# Side-chain changes in a minibinder for a T9SS sorting domain protein

The target was the T9SS type A sorting domain-containing protein from a candidate division KSB1 bacterium.

Target sequence: MELQVKVTSNGQIVYDTHYVEEGFNKASAPVAEESSSLPEVFSLSQNYPNPFNRSAQSSQQNLATSIRFGLPEATQVQLVIFDLMGREVQRLADQPMTAGYHEMTWDGKDQAGRLAPAGVYFYQIIAGDFREWKKLAVVR

Starting binder sequence: SHFIPRFTLGIDLTTGEVIIKANYPPTEEERNFFSAQKKRFSQAKTLEEAKKSIDMFAILLRVLLQ

Backbone model:
């Protein structure tokens, strides 16, 4: 992806930059294997199920969606769901966590207990210097 | 050779106008994302605020497209 950005003020360009896709060879963990040993790297997995079908009417095929992550060492973790506006919808973790593989779940509700509307959401982990974003989809 | 960016973002700090263009028709998901981002950008009054929002836009756009 390439994005060109220009900011103007009073008819003059005051900022001009662009972003280039770093390349899509960004590998996840070299081995997609869960074991009893500690993770070798920090990681954030795609949520499952995705899309997340959160319907009050159906057989409720999904009560929650799972987000897994790996910590090679004990780390302070923040795991947050955001809407397309960048507003916090739900905070799934904000605590120190031990080394290992972890799983948090989201039931599709915001912090007020309301069902999040169908659409695209982003989730972010912050674990020390490790920061990663992924998208999830809520459908009905 | 000649390069044409896939997306362009223009922000006018004086008028509050925000223009996001794609080199080809955007998907519904992309359109919804652009609409949400235009609303957020229109709140930026300084270059510093705009730069923070631009960095977040670039990150999230990359995530949206994967």
């Amino acid at each position: 992806m390439e994005l060109q950005v220009k900011v103007t003020s009073n008819g003059q360009i005051v900022y001009d930059t662009h972003y280039v896709e770093e390349g899509f060879n960004k590998a996840s963990a070299p081995v997609a294997e869960e074991s009893s040993s500690l993770p070798e790297v920090f990681s954030l997995s795609q949520n499952y199920p995705n899309p997340f079908n959160r319907s009050a009417q159906s057989s409720q095929q999904n009560l929650a969606t799972s987000i897994r992550f790996g910590l090679p060492e004990a780390t302070q973790v923040q795991l947050v769901i955001f809407d397309l506006m960048g507003r916090e919808v739900q905070r799934l973790a904000d605590q120190p966590m031990t080394a290992g593989y972890h799983e948090m779940t989201w039931d599709g509700k915001d912090q007020a207990g309301r069902l999040a509307p169908a659409g695209v959401y982003f989730y972010q982990i912050i674990a020390g210097d490790f920061r990663e974003w992924k998208k999830l989809a809520v459908v009905r | 050779s000649h390069f044409i960016p896939r997306f362009t973002l223009g922000i006018d700090l004086t008028t509050g106008e925000v223009i996001i263009k794609a080199n080809y028709p955007p998907t519904e998901e992309e359109r919804n994302f652009f609409s949400a981002q235009k609303k957020r950008f229109s709140q930026a009054k300084t270059l510093e605020e705009a730069k923070k929002s631009i960095d977040m836009f670039a990150i999230l756009l990359r995530v949206l497209l994967q």

All structures and binding effects described here were predicted by computation, and none was measured experimentally.

## Step 1: P5K, D55E, R62K

In the starting binder, loop residue P5 lay against target E2 and Q4. On helix 2, D55 hydrogen-bonded to target Y19 and R62 touched target E21. Together, the changes were predicted to be beneficial, and this variant became the template, the design on which further changes were made.

K62 formed a salt bridge with target E21, while E55 only grazed Y19. K5 took over a backbone hydrogen bond to target E2 from binder R6, which now made a salt bridge with E2. Better charge pairing may explain the gain, though no change was tested alone.

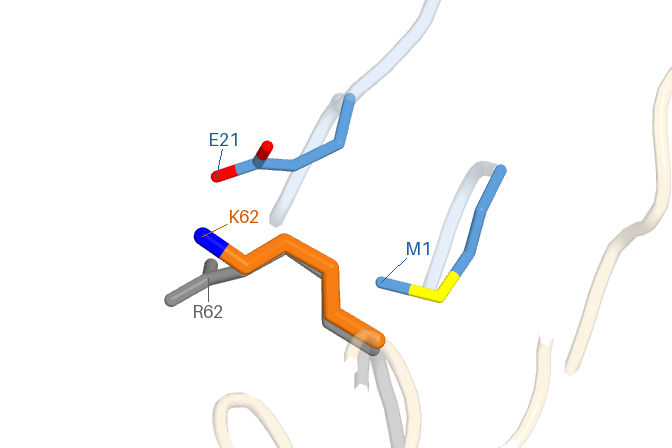
R62K beside target M1 and E21, with the old side chain in gray, the new one in orange and target residues in blue. In every panel, a dashed line is a polar contact in that particular model; the discussion ignores those that don't recur across predictions.

## Step 2: L61S, L64H, L65Y

Near the end of helix 2, L61 and L65 rested on target M1, while L64 touched target F122 and made a backbone hydrogen bond to K135. Replacing all three gave a far poorer predicted binder, and the template was kept.

The variant could not be placed reliably on the target, so its contacts were unknown. Losing so much leucine surface probably weakened a hydrophobic patch.

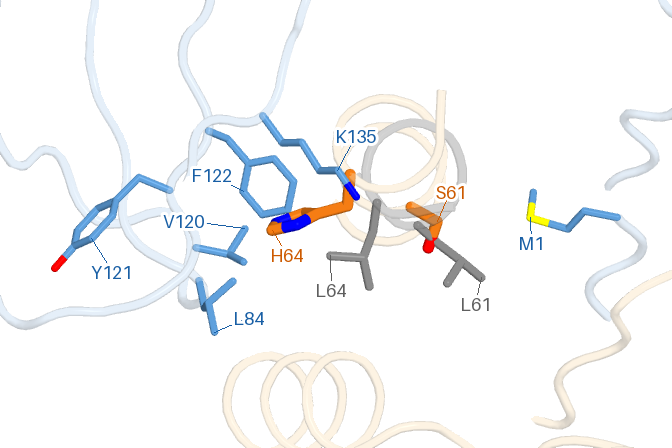
L64H and L61S, overlaid on the template's pose, near target M1, V120, F122 and K135.

## Step 3: K39E

K39, on helix 1, leaned against target M85. Reversing its charge was predicted to be neutral and was not adopted. E39 touched M85 too, suggesting that this contact used the carbon stem common to both side chains.

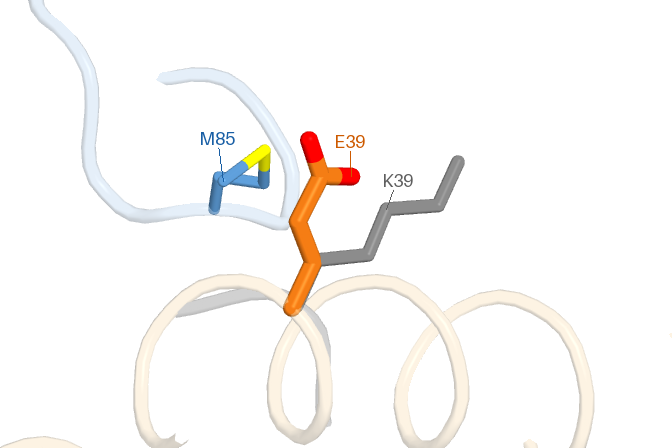
K39E next to target M85.

## Step 4: D12L

D12, at the end of strand 1, hydrogen-bonded to target T8. Leucine here was predicted to be deleterious and was dropped.

L12 hardly reached T8, although binder L13 gained contact with target S9. The likely cost was trading a polar residue for a hydrophobic one that found little to pack against.

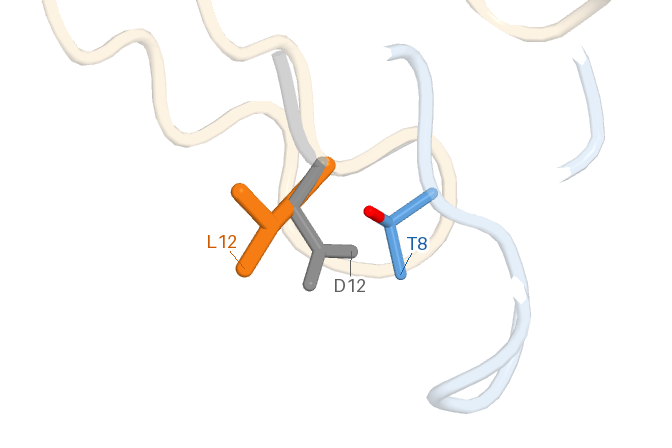
D12L next to target T8.

## Step 5: G10E

G10, in strand 1, had only a glancing contact with target K6. The glutamate variant was a better predicted binder and became the template.

E10 packed against K6. Opposite charges may have helped, although no salt bridge appeared, and replacing a flexible glycine may have steadied the strand. Binder D12 lost its hydrogen bond to target T8, so that bond was apparently dispensable, and binder V63 lost contact with target K135.

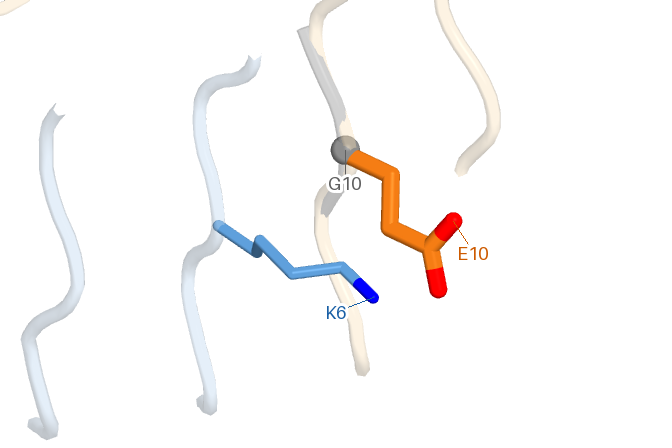
G10E alongside target K6.

## Step 6: K39E

Binder K39 still lay on target M85 when the charge reversal was repeated, now with E10 present. It was again predicted to be neutral and was left out. E39 kept the M85 contact, and a new contact between binder L13 and target S9 brought no evident benefit.

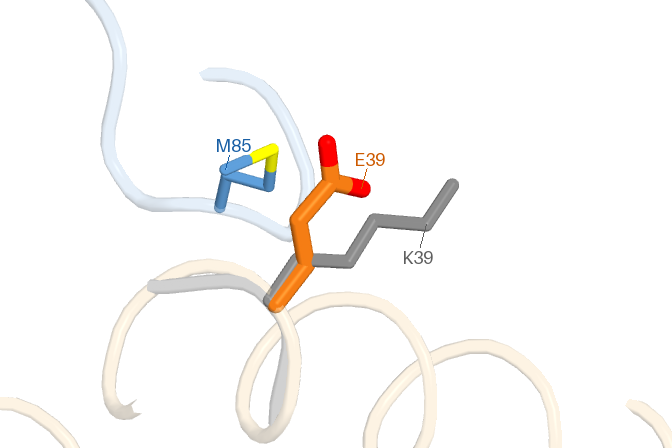
K39E with target M85.

## Step 7: K5E, L65A, Q66R

Binder K5 shared a backbone hydrogen bond with target E2, L65 covered target M1, and the terminal Q66 brushed target K135. This combination was predicted to be strongly deleterious and was discarded.

E5 kept the backbone bond but put an acid near target E2. A65 had no lasting contact, and R66 sat close to the likewise positive target K134. Lost packing and charge repulsion could both have contributed.

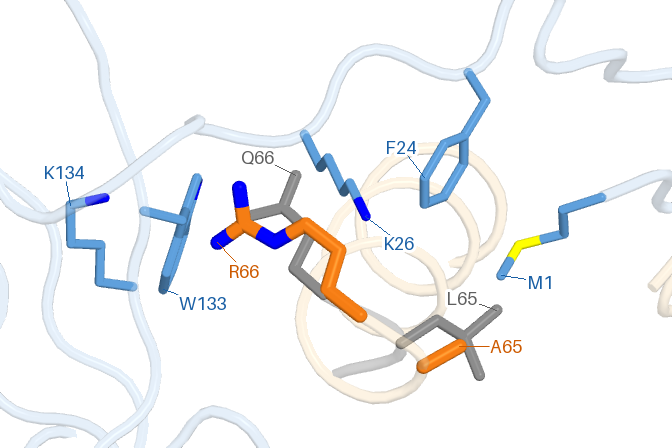
Q66R and L65A with target M1, F24, W133 and K134.

## Step 8: Q37W

Q37, on helix 1, hydrogen-bonded to the backbone of target L84. Tryptophan was predicted to be beneficial and joined the template.

W37 preserved that bond and also packed against target M85. An indole offers both an NH donor and a broad nonpolar face, which probably suited this hydrophobic target loop. Elsewhere, binder L13, K62 and V63 picked up contacts with target S9, M1 and K135, respectively.

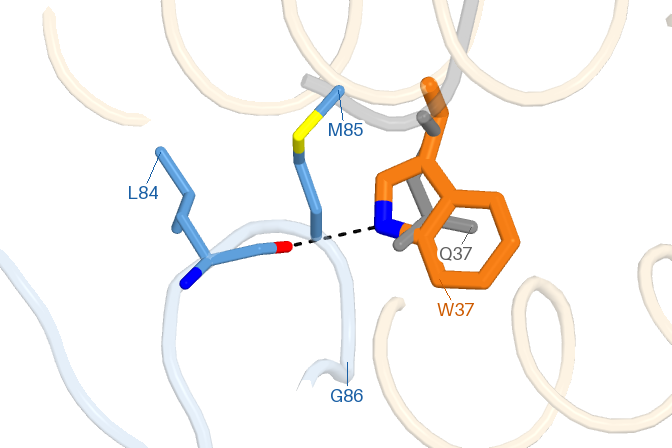
Q37W beside target L84, M85 and G86.

## Step 9: I54L, E55N, F57S

On helix 2, I54 nestled among target V5, Y15 and Y19, E55 grazed Y19, and F57 lay on target L3. The result was a much poorer predicted binder, so the template stood.

L54 kept V5 and Y15 but lost Y19, and S57 made no stable target contact. N55 did hydrogen-bond to Y19, but that apparently could not offset the reduced hydrophobic cover over the target's strands.

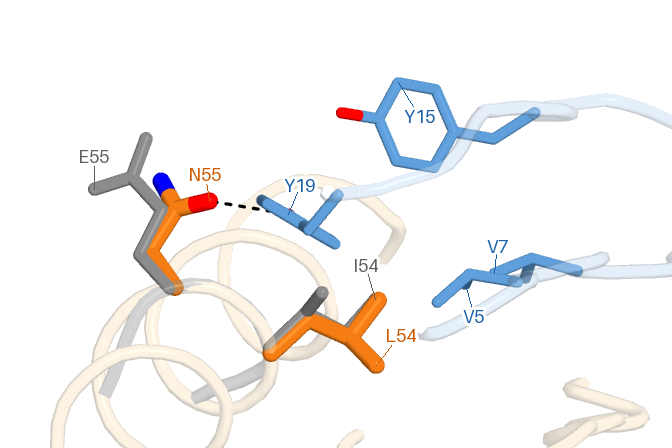
I54L and E55N with target V5, V7, Y15 and Y19.

## Step 10: K5I, A58G, L64A

Binder K5 bonded to the backbone of target E2, A58 touched target Y19, and L64 contacted target F122 and K135. These changes were predicted to be highly deleterious and were not kept.

I5 and G58 made only marginal contacts, and the salt bridge from binder K62 to target E21 disappeared. A64 retained both the F122 contact and the backbone bond to K135. A looser hold on E2, a glycine within the helix and less bulk at position 64 were all plausible causes.

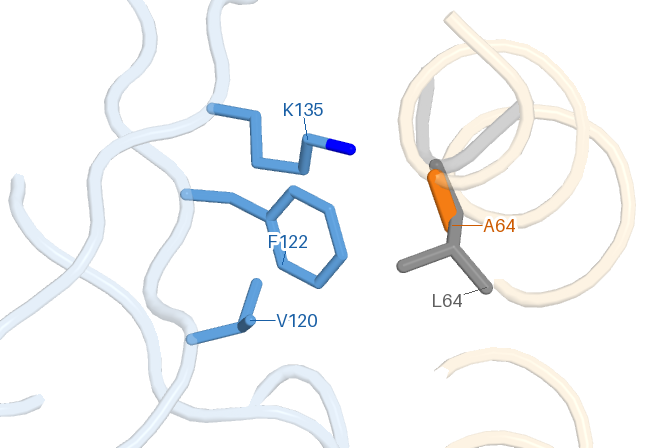
L64A near target V120, F122 and K135.

## Step 11: A36G

A36, on helix 1, touched target M85. Removing its methyl group was predicted to be neutral, and the template kept alanine. G36 scarcely reached M85, and binder K39 lost its contact there too, which suggested that both contacts were peripheral.

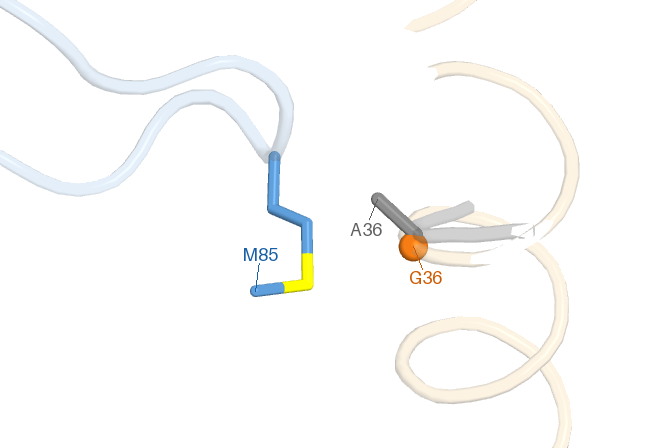
A36G beside target M85.

## Step 12: T8L

The binder's T8, in strand 1, skimmed target L3 and Q4. Leucine gave a comparable predicted binder and was not carried forward. L8 packed against Q4, but covering a polar side chain probably offered little hydrophobic reward.

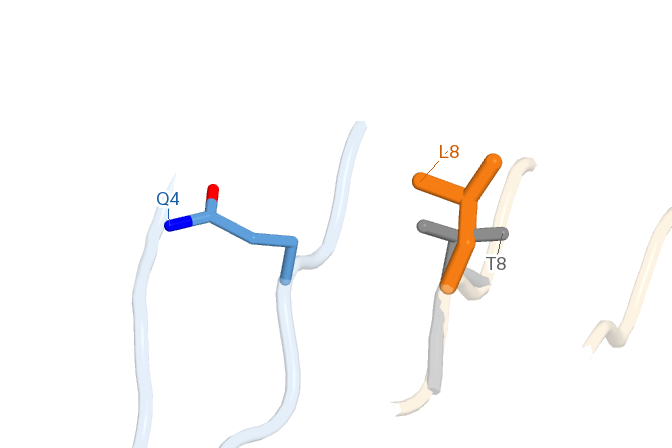
Binder change T8L next to target Q4.

## Step 13: K39E, L47F, M56L

Binder K39 touched target M85. On helix 2, L47 sat against target V7, V14 and Y15, and M56 against target W133. The trio was predicted to be deleterious and was set aside.

E39 and L56 kept their partners, whereas F47 lost V14. Since K39E had been neutral on earlier templates, the likelier cause was a poorer shape match at position 47, 56 or both.

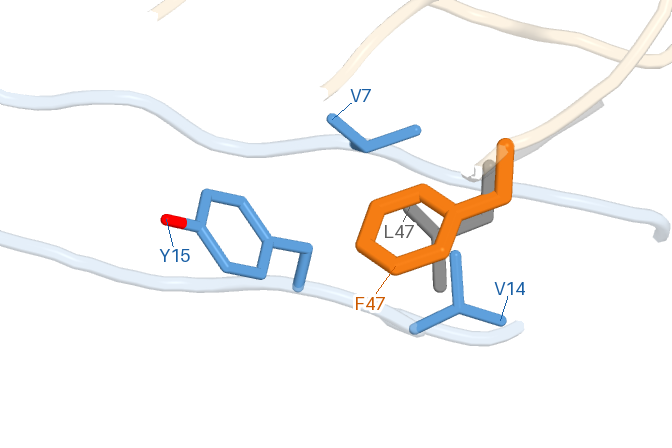
L47F with target V7, V14 and Y15.

## Step 14: F7M, E10R, L47E

In strand 1, F7 lay on target M1 and paired with the backbone of target E2 and Q4, while E10 touched target K6. Binder L47 covered target V7, V14 and Y15. The variant was a poorer predicted binder, leaving the template unchanged.

M7 reproduced the contacts of F7. R10 largely withdrew from K6, as like charges might, and E47 retained only V14. Either loss could have mattered, and the return of the bond from binder D12 to target T8 did not compensate.

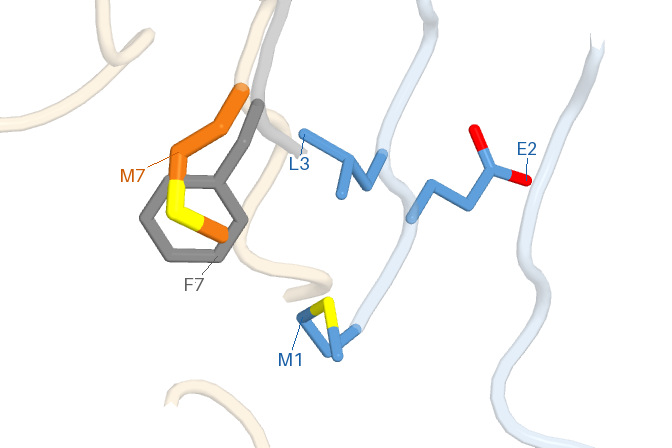
F7M beside target M1, E2 and L3.

## Step 15: F3A, L9D, I54K

Binder loop residue F3 lightly touched target F24. L9 paired with the backbone of target Q4 and K6 and covered V5, while I54 contacted target V5, Y15 and Y19. The changes were predicted to be deleterious and were rejected.

The binder shifted on the target. D9 now hydrogen-bonded to target T17, A3 and K54 had no persistent contacts, and binder K5 and F7 lost their backbone bonds to target E2. Placing charges over the nonpolar V5 patch probably disfavored the original strand pairing.

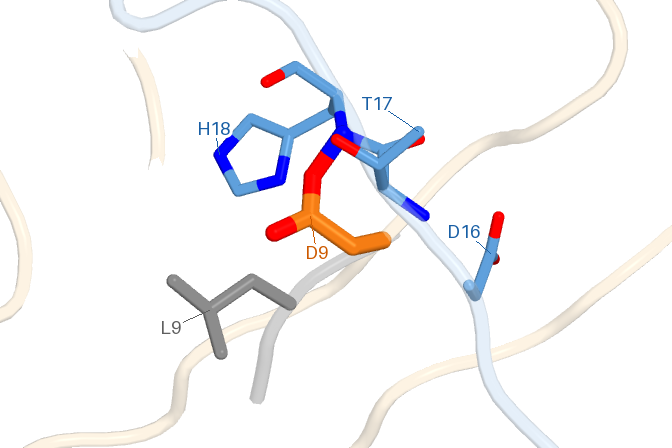
L9D near target D16, T17 and H18, with the template overlaid on the variant's pose.

## Step 16: L9Q, D12E, F33Y

The side chain of binder L9 covered target V5, D12 just reached target T8, and F33, on helix 1, lay against target L84 and F122. This set was predicted to be strongly deleterious and was not retained.

Q9 kept the backbone pairing but lost V5, and Y33 traded F122 for target M85. Binder E29, K39 and M56 also lost packing contacts. E12 gained hydrogen bonds to target T8, N10 and G11, and binder E55 gained polar links to target Q124 and R131. These additions apparently could not replace the hydrophobic contacts.

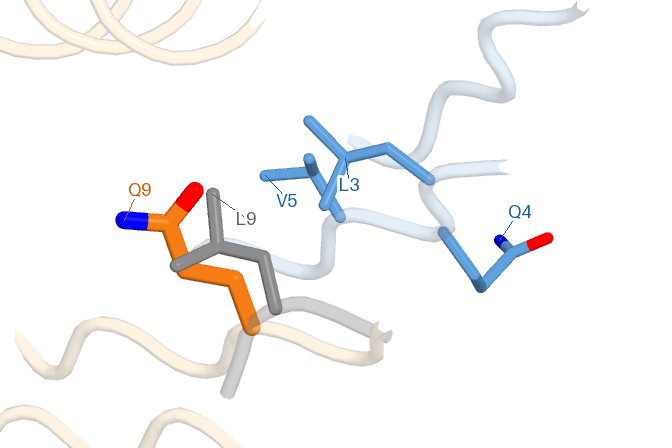
L9Q beside target L3, Q4 and V5.

## The resulting design

The best design was the template from step 8, carrying P5K, G10E, Q37W, D55E and R62K. It was a far better predicted binder than the start, with a confidently modelled interface.

Final sequence: SHFIKRFTLEIDLTTGEVIIKANYPPTEEERNFFSAWKKRFSQAKTLEEAKKSIEMFAILLKVLLQ

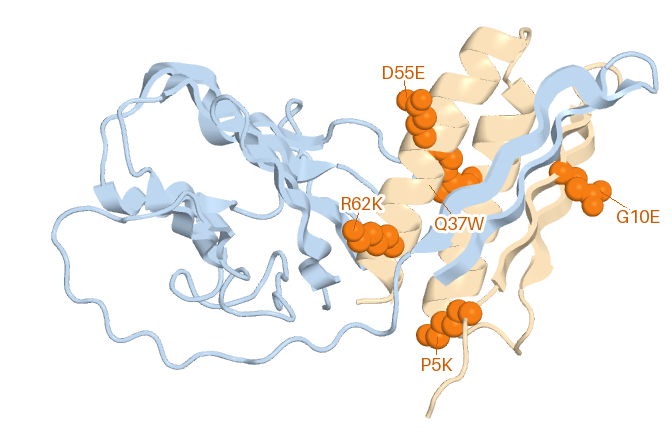
The whole final complex, with the target in pale blue, the binder in pale orange and side chains that differ from the start as orange spheres.

## What this target wanted from a binder

The predictions favored a binder strand and adjoining loops whose positions 5, 7, 9, 11 and 13 paired with the target backbone from E2 to T8. Around that pairing they favored hydrophobic side chains: L9 and I54 over target V5, L47 over V7, V14 and Y15, F57 over L3, L61 and L65 over M1, and F33 and L64 over F122. Most of this evidence came from combined changes, so it supported the patches more firmly than any single residue.

The clearest individual preferences were glutamate at position 10, beside target K6, and tryptophan at 37, against target L84 and M85. K5 and K62, near target E2 and E21, were favored as part of a set with E55. Positions 8, 36 and 39 tolerated the changes tried without gaining from them.

The predictions disfavored leucine at position 12, along with combinations that shrank the hydrophobic residues, made them polar, or brought like charges near target E2, K6 or K134. Extra hydrogen bonds did not rescue variants that had given up central hydrophobic packing.